# Antibody Fv variants against phosphocarrier protein HPr

Target, phosphocarrier protein HPr: MYSKEVIVRNKTGIHARPATMFVKMASSFTSDISIEKDGKQANCKSLINILSMGITKDCKIKISADGFDEEKAVSELVKMVEAKFGEA

Starting Fv, numbered sequentially along each chain: VH: EVQLLESGGGLVQPGGSLRLSCAASGFTFSDYDMSWVRQAPGKGLEWVSSIYFKDGTKYYADSVKGRFTISRDNSKNTLYLQMNSLRAEDTAVYYCARGERTGGFSGRGLDVWGQGTTVTVSS VL: QAVLTQPASLSASPGASASLTCTLRSGLSVSDYIIYWYQQKPGSPPQYLLRYDSESDKQQGSGVPSRFSGSKDASANAGILLISGLQSEDEADYYCMITRSGAKVFGGGTKLTVL

Predicted structure:
Amino acid sequence: MYSKEVIVRNKTGIHARPATMFVKMASSFTSDISIEKDGKQANCKSLINILSMGITKDCKIKISADGFDEEKAVSELVKMVEAKFGEA
Amino acid sequence: EVQLLESGGGLVQPGGSLRLSCAASGFTFSDYDMSWVRQAPGKGLEWVSSIYFKDGTKYYADSVKGRFTISRDNSKNTLYLQMNSLRAEDTAVYYCARGERTGGFSGRGLDVWGQGTTVTVSS
Amino acid sequence: QAVLTQPASLSASPGASASLTCTLRSGLSVSDYIIYWYQQKPGSPPQYLLRYDSESDKQQGSGVPSRFSGSKDASANAGILLISGLQSEDEADYYCMITRSGAKVFGGGTKLTVL
């Protein structure tokens, strides 16, 4: 299992279009992928679960993956978060 | 009471085959990943193979790929290891181990271990 | 190069503390992996001791005394198992493990002697 912490800096957080982008990318990997905020976890391949996390700007999150492509999965999702989902 | 009991070990010639079994009890077997870990005499622990409960995905150590096959029968609460083309370096105690359920992930730590079954590959 | 490196042996006195290290190879960072610890006494199977990722994400194995604890030393790129108040029954082999790309990777083990 491979994990990285990252701080969400985009205005919308992980809601609406950012949440759809995040789930779509997560679903392209074969590894199991989870996101954690304040001890609460969600399956990154479920839009409903991601939306229920309530992840807003300036939240510290931990993205974890377990499987063959775990390092690529975490790295690409962290890169998406660091790029602010293409928002300002 | 969670229990894992391995069987099927024995003496086999190089190139031979053996099938190990692990009988599980005291937990919902189908909800847990399962693994095989071996230990050669006087040596450390070596992971052999795992099978994930959710999708049945199988992982193998490079040293056993193409020769060993992990499988499970959830109706019998039993884990299997089919070992083919056995070599002297496969001589070890083989442990059955249960994957810990943590944070919704499978296949993390190994929280329950069996007593092991001994496989000796010798001519 | 081994993924996890442990010293082969360590000795400490009863009542003292022992610090067992599990060093990740260059190119891997201890901050990215959960470190699992196992104890094995002669003639017995391994037993789960604990896992450590951070102070907010750690777990003690069932029935494992609180004198066993985990930590990480980022400057050494290592997981640490601390055993305080050493007792004679703590004499055993200790293995660290990480999970990586679907595999479980063990260290070579440390034989702890309590004298």

All structures and binding effects described here are computational predictions, not experimental measurements.

## 1. Light-chain tyrosine 33 to alanine

Changing light-chain tyrosine 33 to alanine is predicted to weaken binding greatly. In the starting design, which is the first baseline, the tyrosine lies against target Met1 and Tyr2 and hydrogen-bonds to Glu71. Alanine has neither the ring nor the hydroxyl, a likely reason for the loss, although the variant cannot be placed reliably on the target. Tyr33 stays.

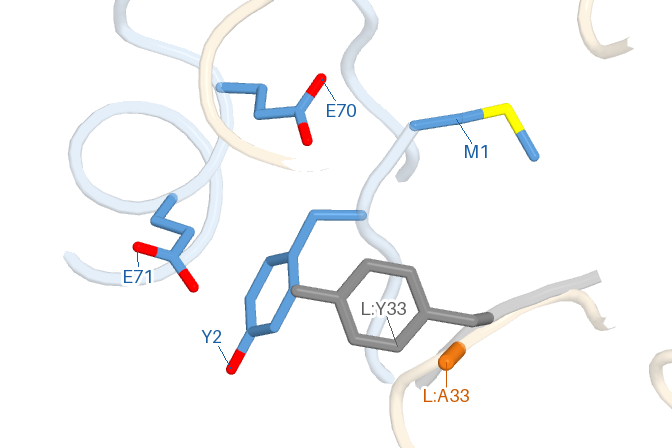
Light-chain tyrosine 33 (gray) to alanine (orange), with target Met1, Tyr2, Glu70 and Glu71 in blue. Here and below, any dashes link polar atoms that lie close in one sampled model; the text goes by what most predictions agree on, which may be fewer bonds.

## 2. Heavy-chain glycine 104 to isoleucine

With heavy-chain glycine 104 changed to isoleucine, predicted binding improves. This CDR-H3 glycine only grazes target Gln41. Isoleucine rests against target Ser34, Ala42 and Asn43, and its backbone hydrogen-bonds to Gln41. The branched side chain probably helps by covering surface that glycine leaves open. This variant becomes the baseline.

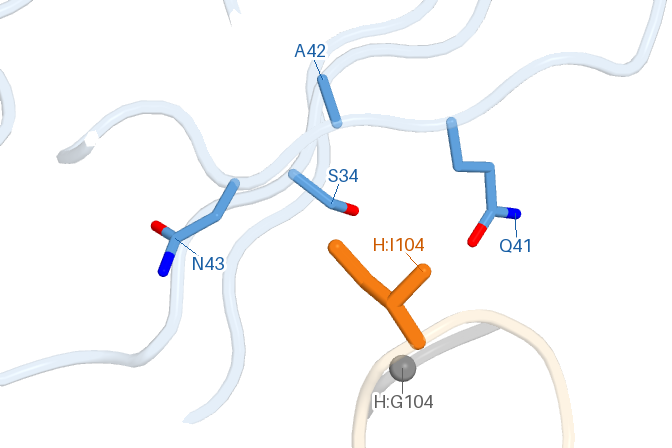
Heavy-chain glycine 104 to isoleucine, with target Ser34, Gln41, Ala42 and Asn43.

## 3. Light-chain aspartate 57 to tryptophan

The light-chain aspartate 57 to tryptophan variant is expected to lose affinity. Asp57, in CDR-L2, forms a salt bridge with target Lys62 but sits near the like charge of Glu36. Tryptophan lies against both and hydrogen-bonds to target Glu5. The salt bridge seems to be worth more than the new contacts and the relief from repulsion together, and Asp57 is kept.

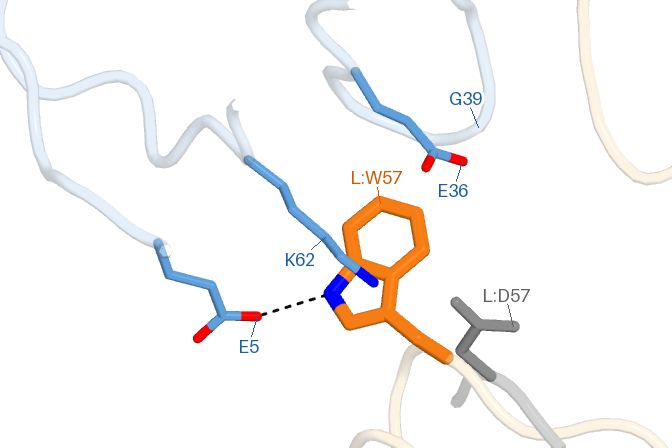
Light-chain aspartate 57 to tryptophan, with target Glu5, Glu36, Gly39 and Lys62.

## 4. Light-chain arginine 100 to proline

Changing light-chain arginine 100 to proline weakens modelled binding. The CDR-L3 arginine forms a salt bridge with Glu71 on a target helix, whereas proline only brushes target Met1 and Glu70. Losing the charge pair is the simplest explanation, and proline may also constrain the loop. The baseline is unchanged.

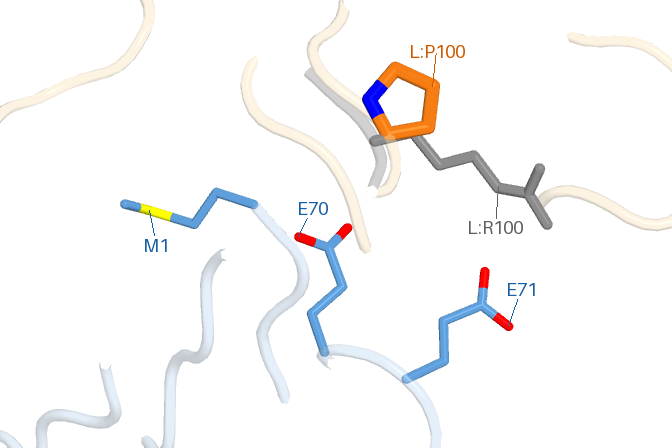
Light-chain arginine 100 to proline, with target Met1, Glu70 and Glu71.

## 5. Heavy-chain phenylalanine 105 to serine

When heavy-chain phenylalanine 105 is changed to serine, predicted binding suffers badly. The ring covers target Asp32, Ile33, Ser34 and Asn43, all in strands, while serine makes no lasting contact. Neighboring heavy-chain Ile104 also loses its contact with Ser34 and its backbone hydrogen bond to Gln41. This suggests that the ring both buries surface and holds CDR-H3 in place. Phe105 stays.

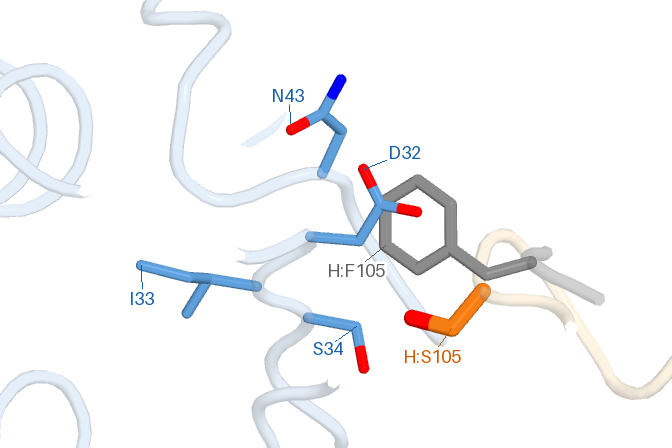
Heavy-chain phenylalanine 105 to serine, with target Asp32, Ile33, Ser34 and Asn43.

## 6. Light-chain tyrosine 33 to leucine

The light-chain tyrosine 33 to leucine variant is predicted to lose much of its affinity. In the baseline, this CDR-L1 tyrosine sits against target Tyr2 and hydrogen-bonds to Glu71. Leucine does neither and only skims target Met1. Hydrophobic character alone appears insufficient here, and the substitution is not kept.

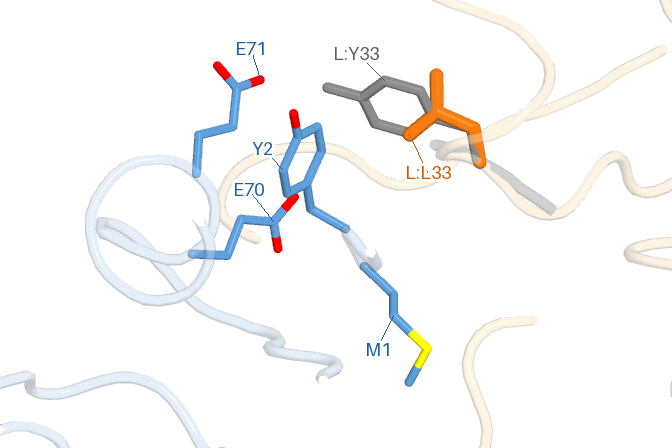
Light-chain tyrosine 33 to leucine, with target Met1, Tyr2, Glu70 and Glu71.

## 7. Light-chain arginine 100 to asparagine

Changing light-chain arginine 100 to asparagine sharply weakens computed binding. Asparagine is short and neutral, so it cannot reproduce the salt bridge with target Glu71. That is a plausible cause, but the modelled complex is too uncertain to show new contacts or to explain why the loss exceeds that with proline. Arg100 is retained.

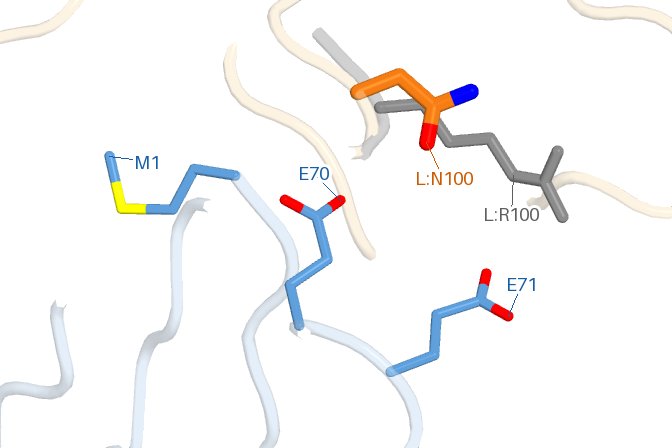
Light-chain arginine 100 to asparagine, with target Met1, Glu70 and Glu71.

## 8. Light-chain tyrosine 33 to isoleucine

With light-chain tyrosine 33 changed to isoleucine, predicted binding suffers heavily. The contacts with target Tyr2 and Glu71 give way to a faint touch on Met1, and neighboring light-chain Asp32 loses its hydrogen bond to target Tyr2. Alanine, leucine and isoleucine together point to a need for tyrosine's ring, its hydroxyl or both. The baseline stands.

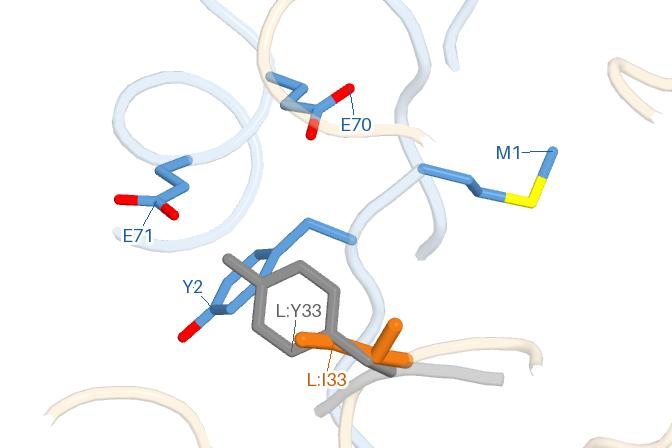
Light-chain tyrosine 33 to isoleucine, with target Met1, Tyr2, Glu70 and Glu71.

## 9. Heavy-chain arginine 108 to phenylalanine

The heavy-chain arginine 108 to phenylalanine variant is expected to lose a great deal of affinity. Arg108, in CDR-H3, lies against target Met1, and no dependable binding arrangement emerges with phenylalanine. That contact hardly explains so large a loss, though a flexible, positive side chain may suit a site near target Asp66 better than a rigid ring. Arg108 stays.

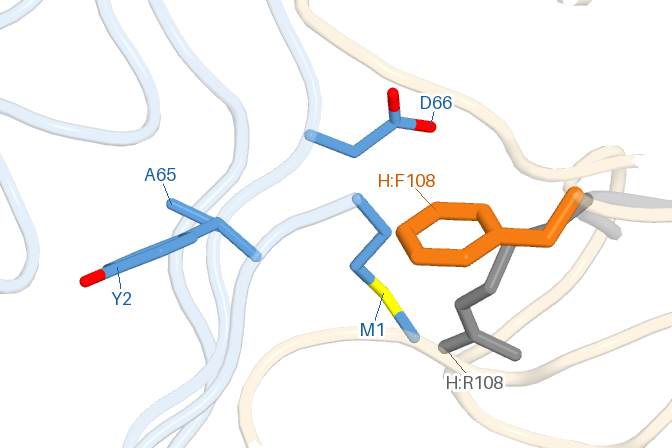
Heavy-chain arginine 108 to phenylalanine, overlaid on the baseline's pose, with target Met1, Tyr2, Ala65 and Asp66.

## 10. Light-chain aspartate 32 to asparagine

Changing light-chain aspartate 32 to asparagine strengthens predicted binding. Both residues rest against target Tyr2, hydrogen-bond to it and pair backbone to backbone with Ser3. Asparagine gives up the packing and salt bridge with target Lys4 but adds a hydrogen bond to the Ser3 backbone, for which its amide can act as donor. Elsewhere, heavy-chain Arg108 gains a salt bridge with target Asp32. Either gain could contribute, and Asn32 joins the baseline.

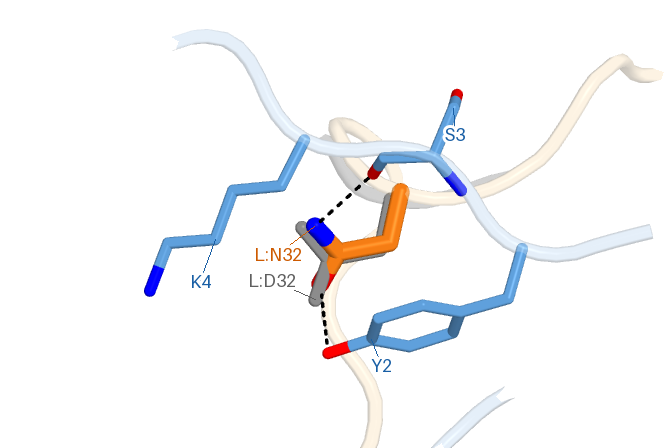
Light-chain aspartate 32 to asparagine, with target Tyr2, Ser3 and Lys4.

## 11. Heavy-chain tyrosine 59 to phenylalanine

When heavy-chain tyrosine 59 is changed to phenylalanine, computed binding is essentially unaffected. Either ring at this CDR-H2 position lies against Phe68 in a target loop, so the hydroxyl appears to add little. The baseline keeps Tyr59.

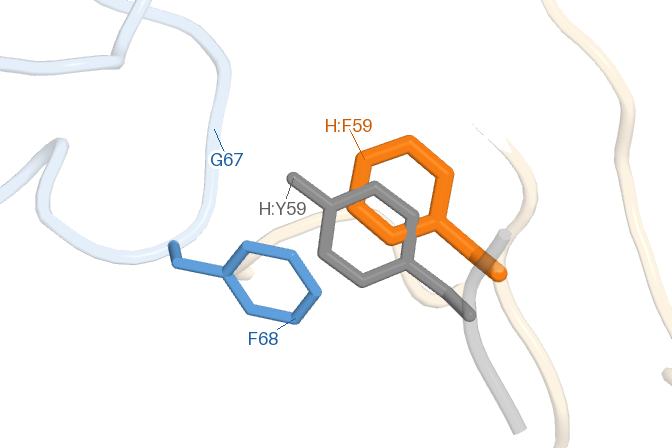
Heavy-chain tyrosine 59 to phenylalanine, with target Gly67 and Phe68.

## 12. Heavy-chain arginine 108 to glutamate

The heavy-chain arginine 108 to glutamate variant is predicted to have far lower affinity. In the current baseline, arginine forms salt bridges with target Asp32 and Asp66. Glutamate instead contacts target Met1 and hydrogen-bonds to its backbone, while light-chain Thr99 loses a hydrogen bond to that backbone. The new negative charge also sits near target Asp66 and Glu70, probably turning attraction into repulsion. Arg108 is kept.

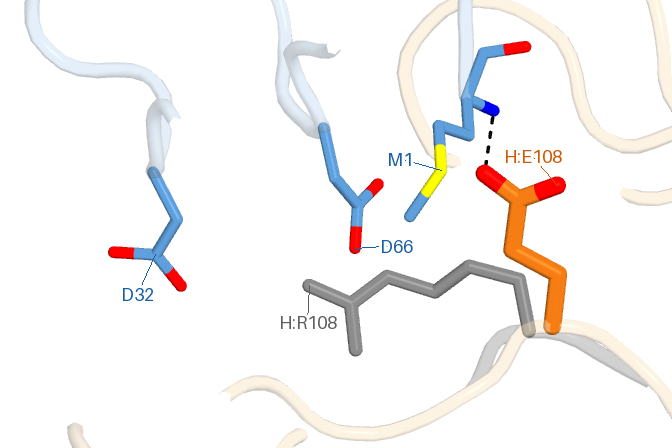
Heavy-chain arginine 108 to glutamate, with target Met1, Asp32 and Asp66.

## 13. Light-chain asparagine 32 to isoleucine

Changing light-chain asparagine 32 to isoleucine greatly weakens modelled binding. Isoleucine cannot supply asparagine's side-chain hydrogen bonds to target Tyr2 and Ser3, and its branching might disturb the backbone pairing with Ser3. This remains an inference, since the variant yields no trustworthy complex. Asn32 stays.

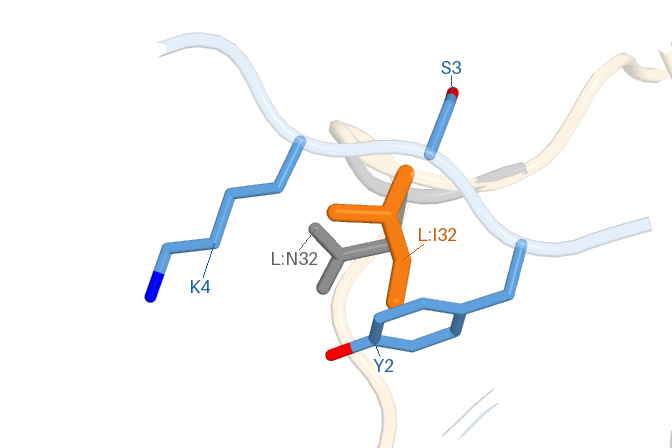
Light-chain asparagine 32 to isoleucine, overlaid on the baseline's pose, with target Tyr2, Ser3 and Lys4.

## 14. Light-chain serine 101 to arginine

With light-chain serine 101 changed to arginine, predicted binding improves. The CDR-L3 serine touches target Phe68, and its backbone hydrogen-bonds to Glu70. Arginine keeps that bond, lies along Glu70 instead of Phe68 and adds a salt bridge with target Glu71. Another positive charge seems to suit this acidic stretch of helix. Arg101 is carried into the baseline.

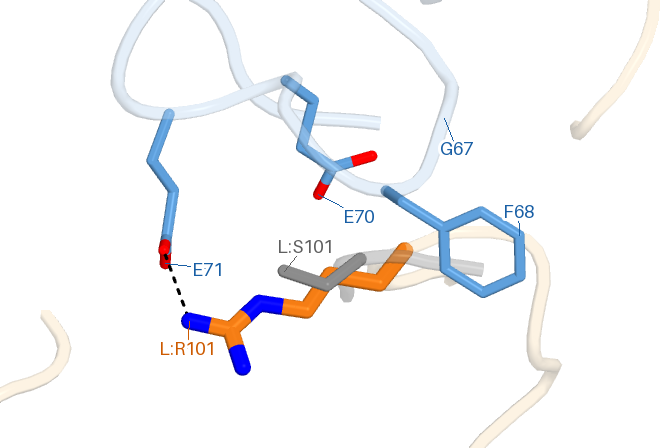
Light-chain serine 101 to arginine, with target Gly67, Phe68, Glu70 and Glu71.

## 15. Heavy-chain serine 106 to histidine

The heavy-chain serine 106 to histidine variant is expected to keep roughly the baseline's affinity. The CDR-H3 serine only grazes target Asp66, and histidine makes similarly marginal contact with target Asp32 and Asp66. Neither appears to engage enough to matter, and Ser106 remains.

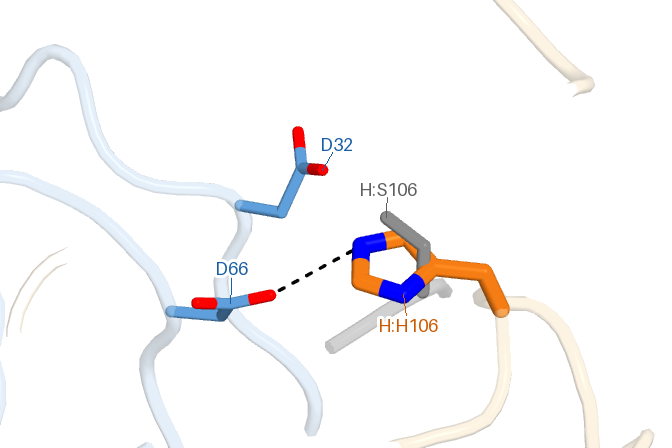
Heavy-chain serine 106 to histidine, with target Asp32 and Asp66.

## 16. Light-chain glutamate 55 to aspartate

Changing light-chain glutamate 55 to aspartate leaves predicted binding about the same. Neither residue at this CDR-L2 position makes persistent contact with the target, so shortening the side chain while keeping its charge presumably alters little. Glu55 stays.

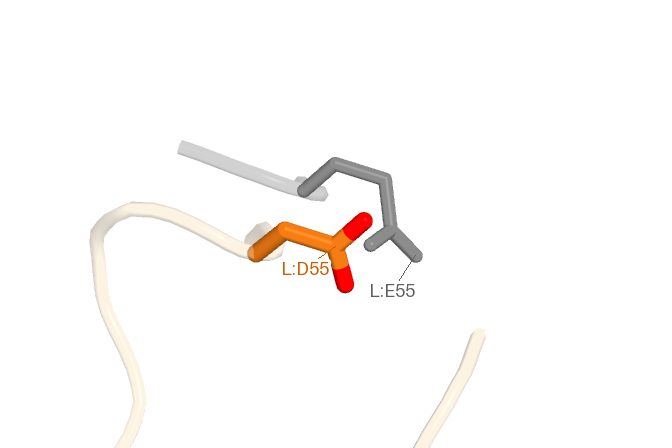
Light-chain glutamate 55 to aspartate, with no target residue near enough to be drawn.

## 17. Light-chain arginine 100 to lysine

When light-chain arginine 100 is changed to lysine, modelled binding is largely unaffected. Lysine preserves the salt bridge with target Glu71. Set beside the losses with proline and asparagine, this suggests that positive charge matters more than arginine's particular shape. The baseline retains Arg100.

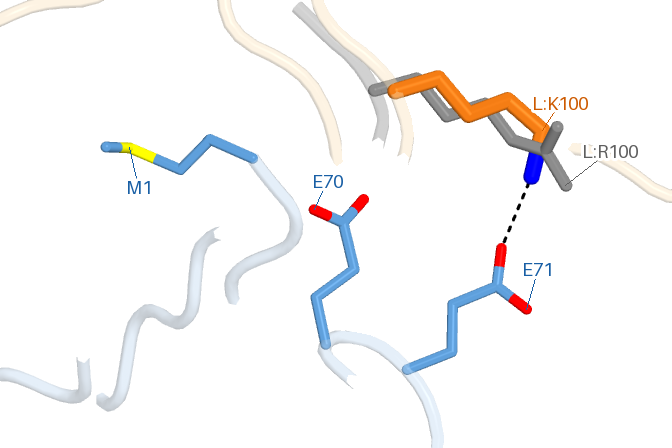
Light-chain arginine 100 to lysine, with target Met1, Glu70 and Glu71.

## The resulting design

The best design combines heavy-chain glycine 104 to isoleucine, light-chain aspartate 32 to asparagine and light-chain serine 101 to arginine. It is predicted to bind far better than the starting Fv, and its interface is modelled with confidence.

Final Fv: VH: EVQLLESGGGLVQPGGSLRLSCAASGFTFSDYDMSWVRQAPGKGLEWVSSIYFKDGTKYYADSVKGRFTISRDNSKNTLYLQMNSLRAEDTAVYYCARGERTGIFSGRGLDVWGQGTTVTVSS VL: QAVLTQPASLSASPGASASLTCTLRSGLSVSNYIIYWYQQKPGSPPQYLLRYDSESDKQQGSGVPSRFSGSKDASANAGILLISGLQSEDEADYYCMITRRGAKVFGGGTKLTVL

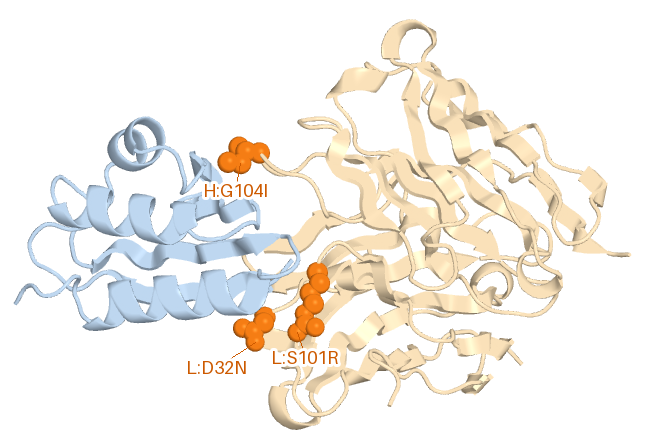
The whole final complex, with the target pale blue, the binder pale orange and the side chains that differ from the start as orange spheres.

## What the predictions favor against HPr

At the target's N-terminus, the predictions favor tyrosine at light-chain position 33 and a small hydrogen-bonding residue at 32, with asparagine ahead of aspartate. Over the strands around target Ser34 and Asn43, they favor bulky hydrophobic side chains, as in heavy-chain Ile104 and Phe105. Beside target Glu70 and Glu71, they favor positive charge: arginine or lysine at light-chain 100, and arginine at 101. Target Phe68 accepts either tyrosine or phenylalanine at heavy-chain 59.

Light-chain Asp57 is best left paired with target Lys62. Heavy-chain Arg108 is also favored over both replacements tried, although it is not among the final model's contacts. Heavy-chain Tyr52 and light-chain Ile34, Asp53 and Thr99 contact the target, but their importance is untested.

The predictions argue against small or aliphatic replacements for light-chain Tyr33, serine in place of heavy-chain Phe105, and phenylalanine or glutamate at heavy-chain 108. On the light chain, they also disfavor isoleucine at 32, tryptophan at 57 and loss of the positive charge at 100.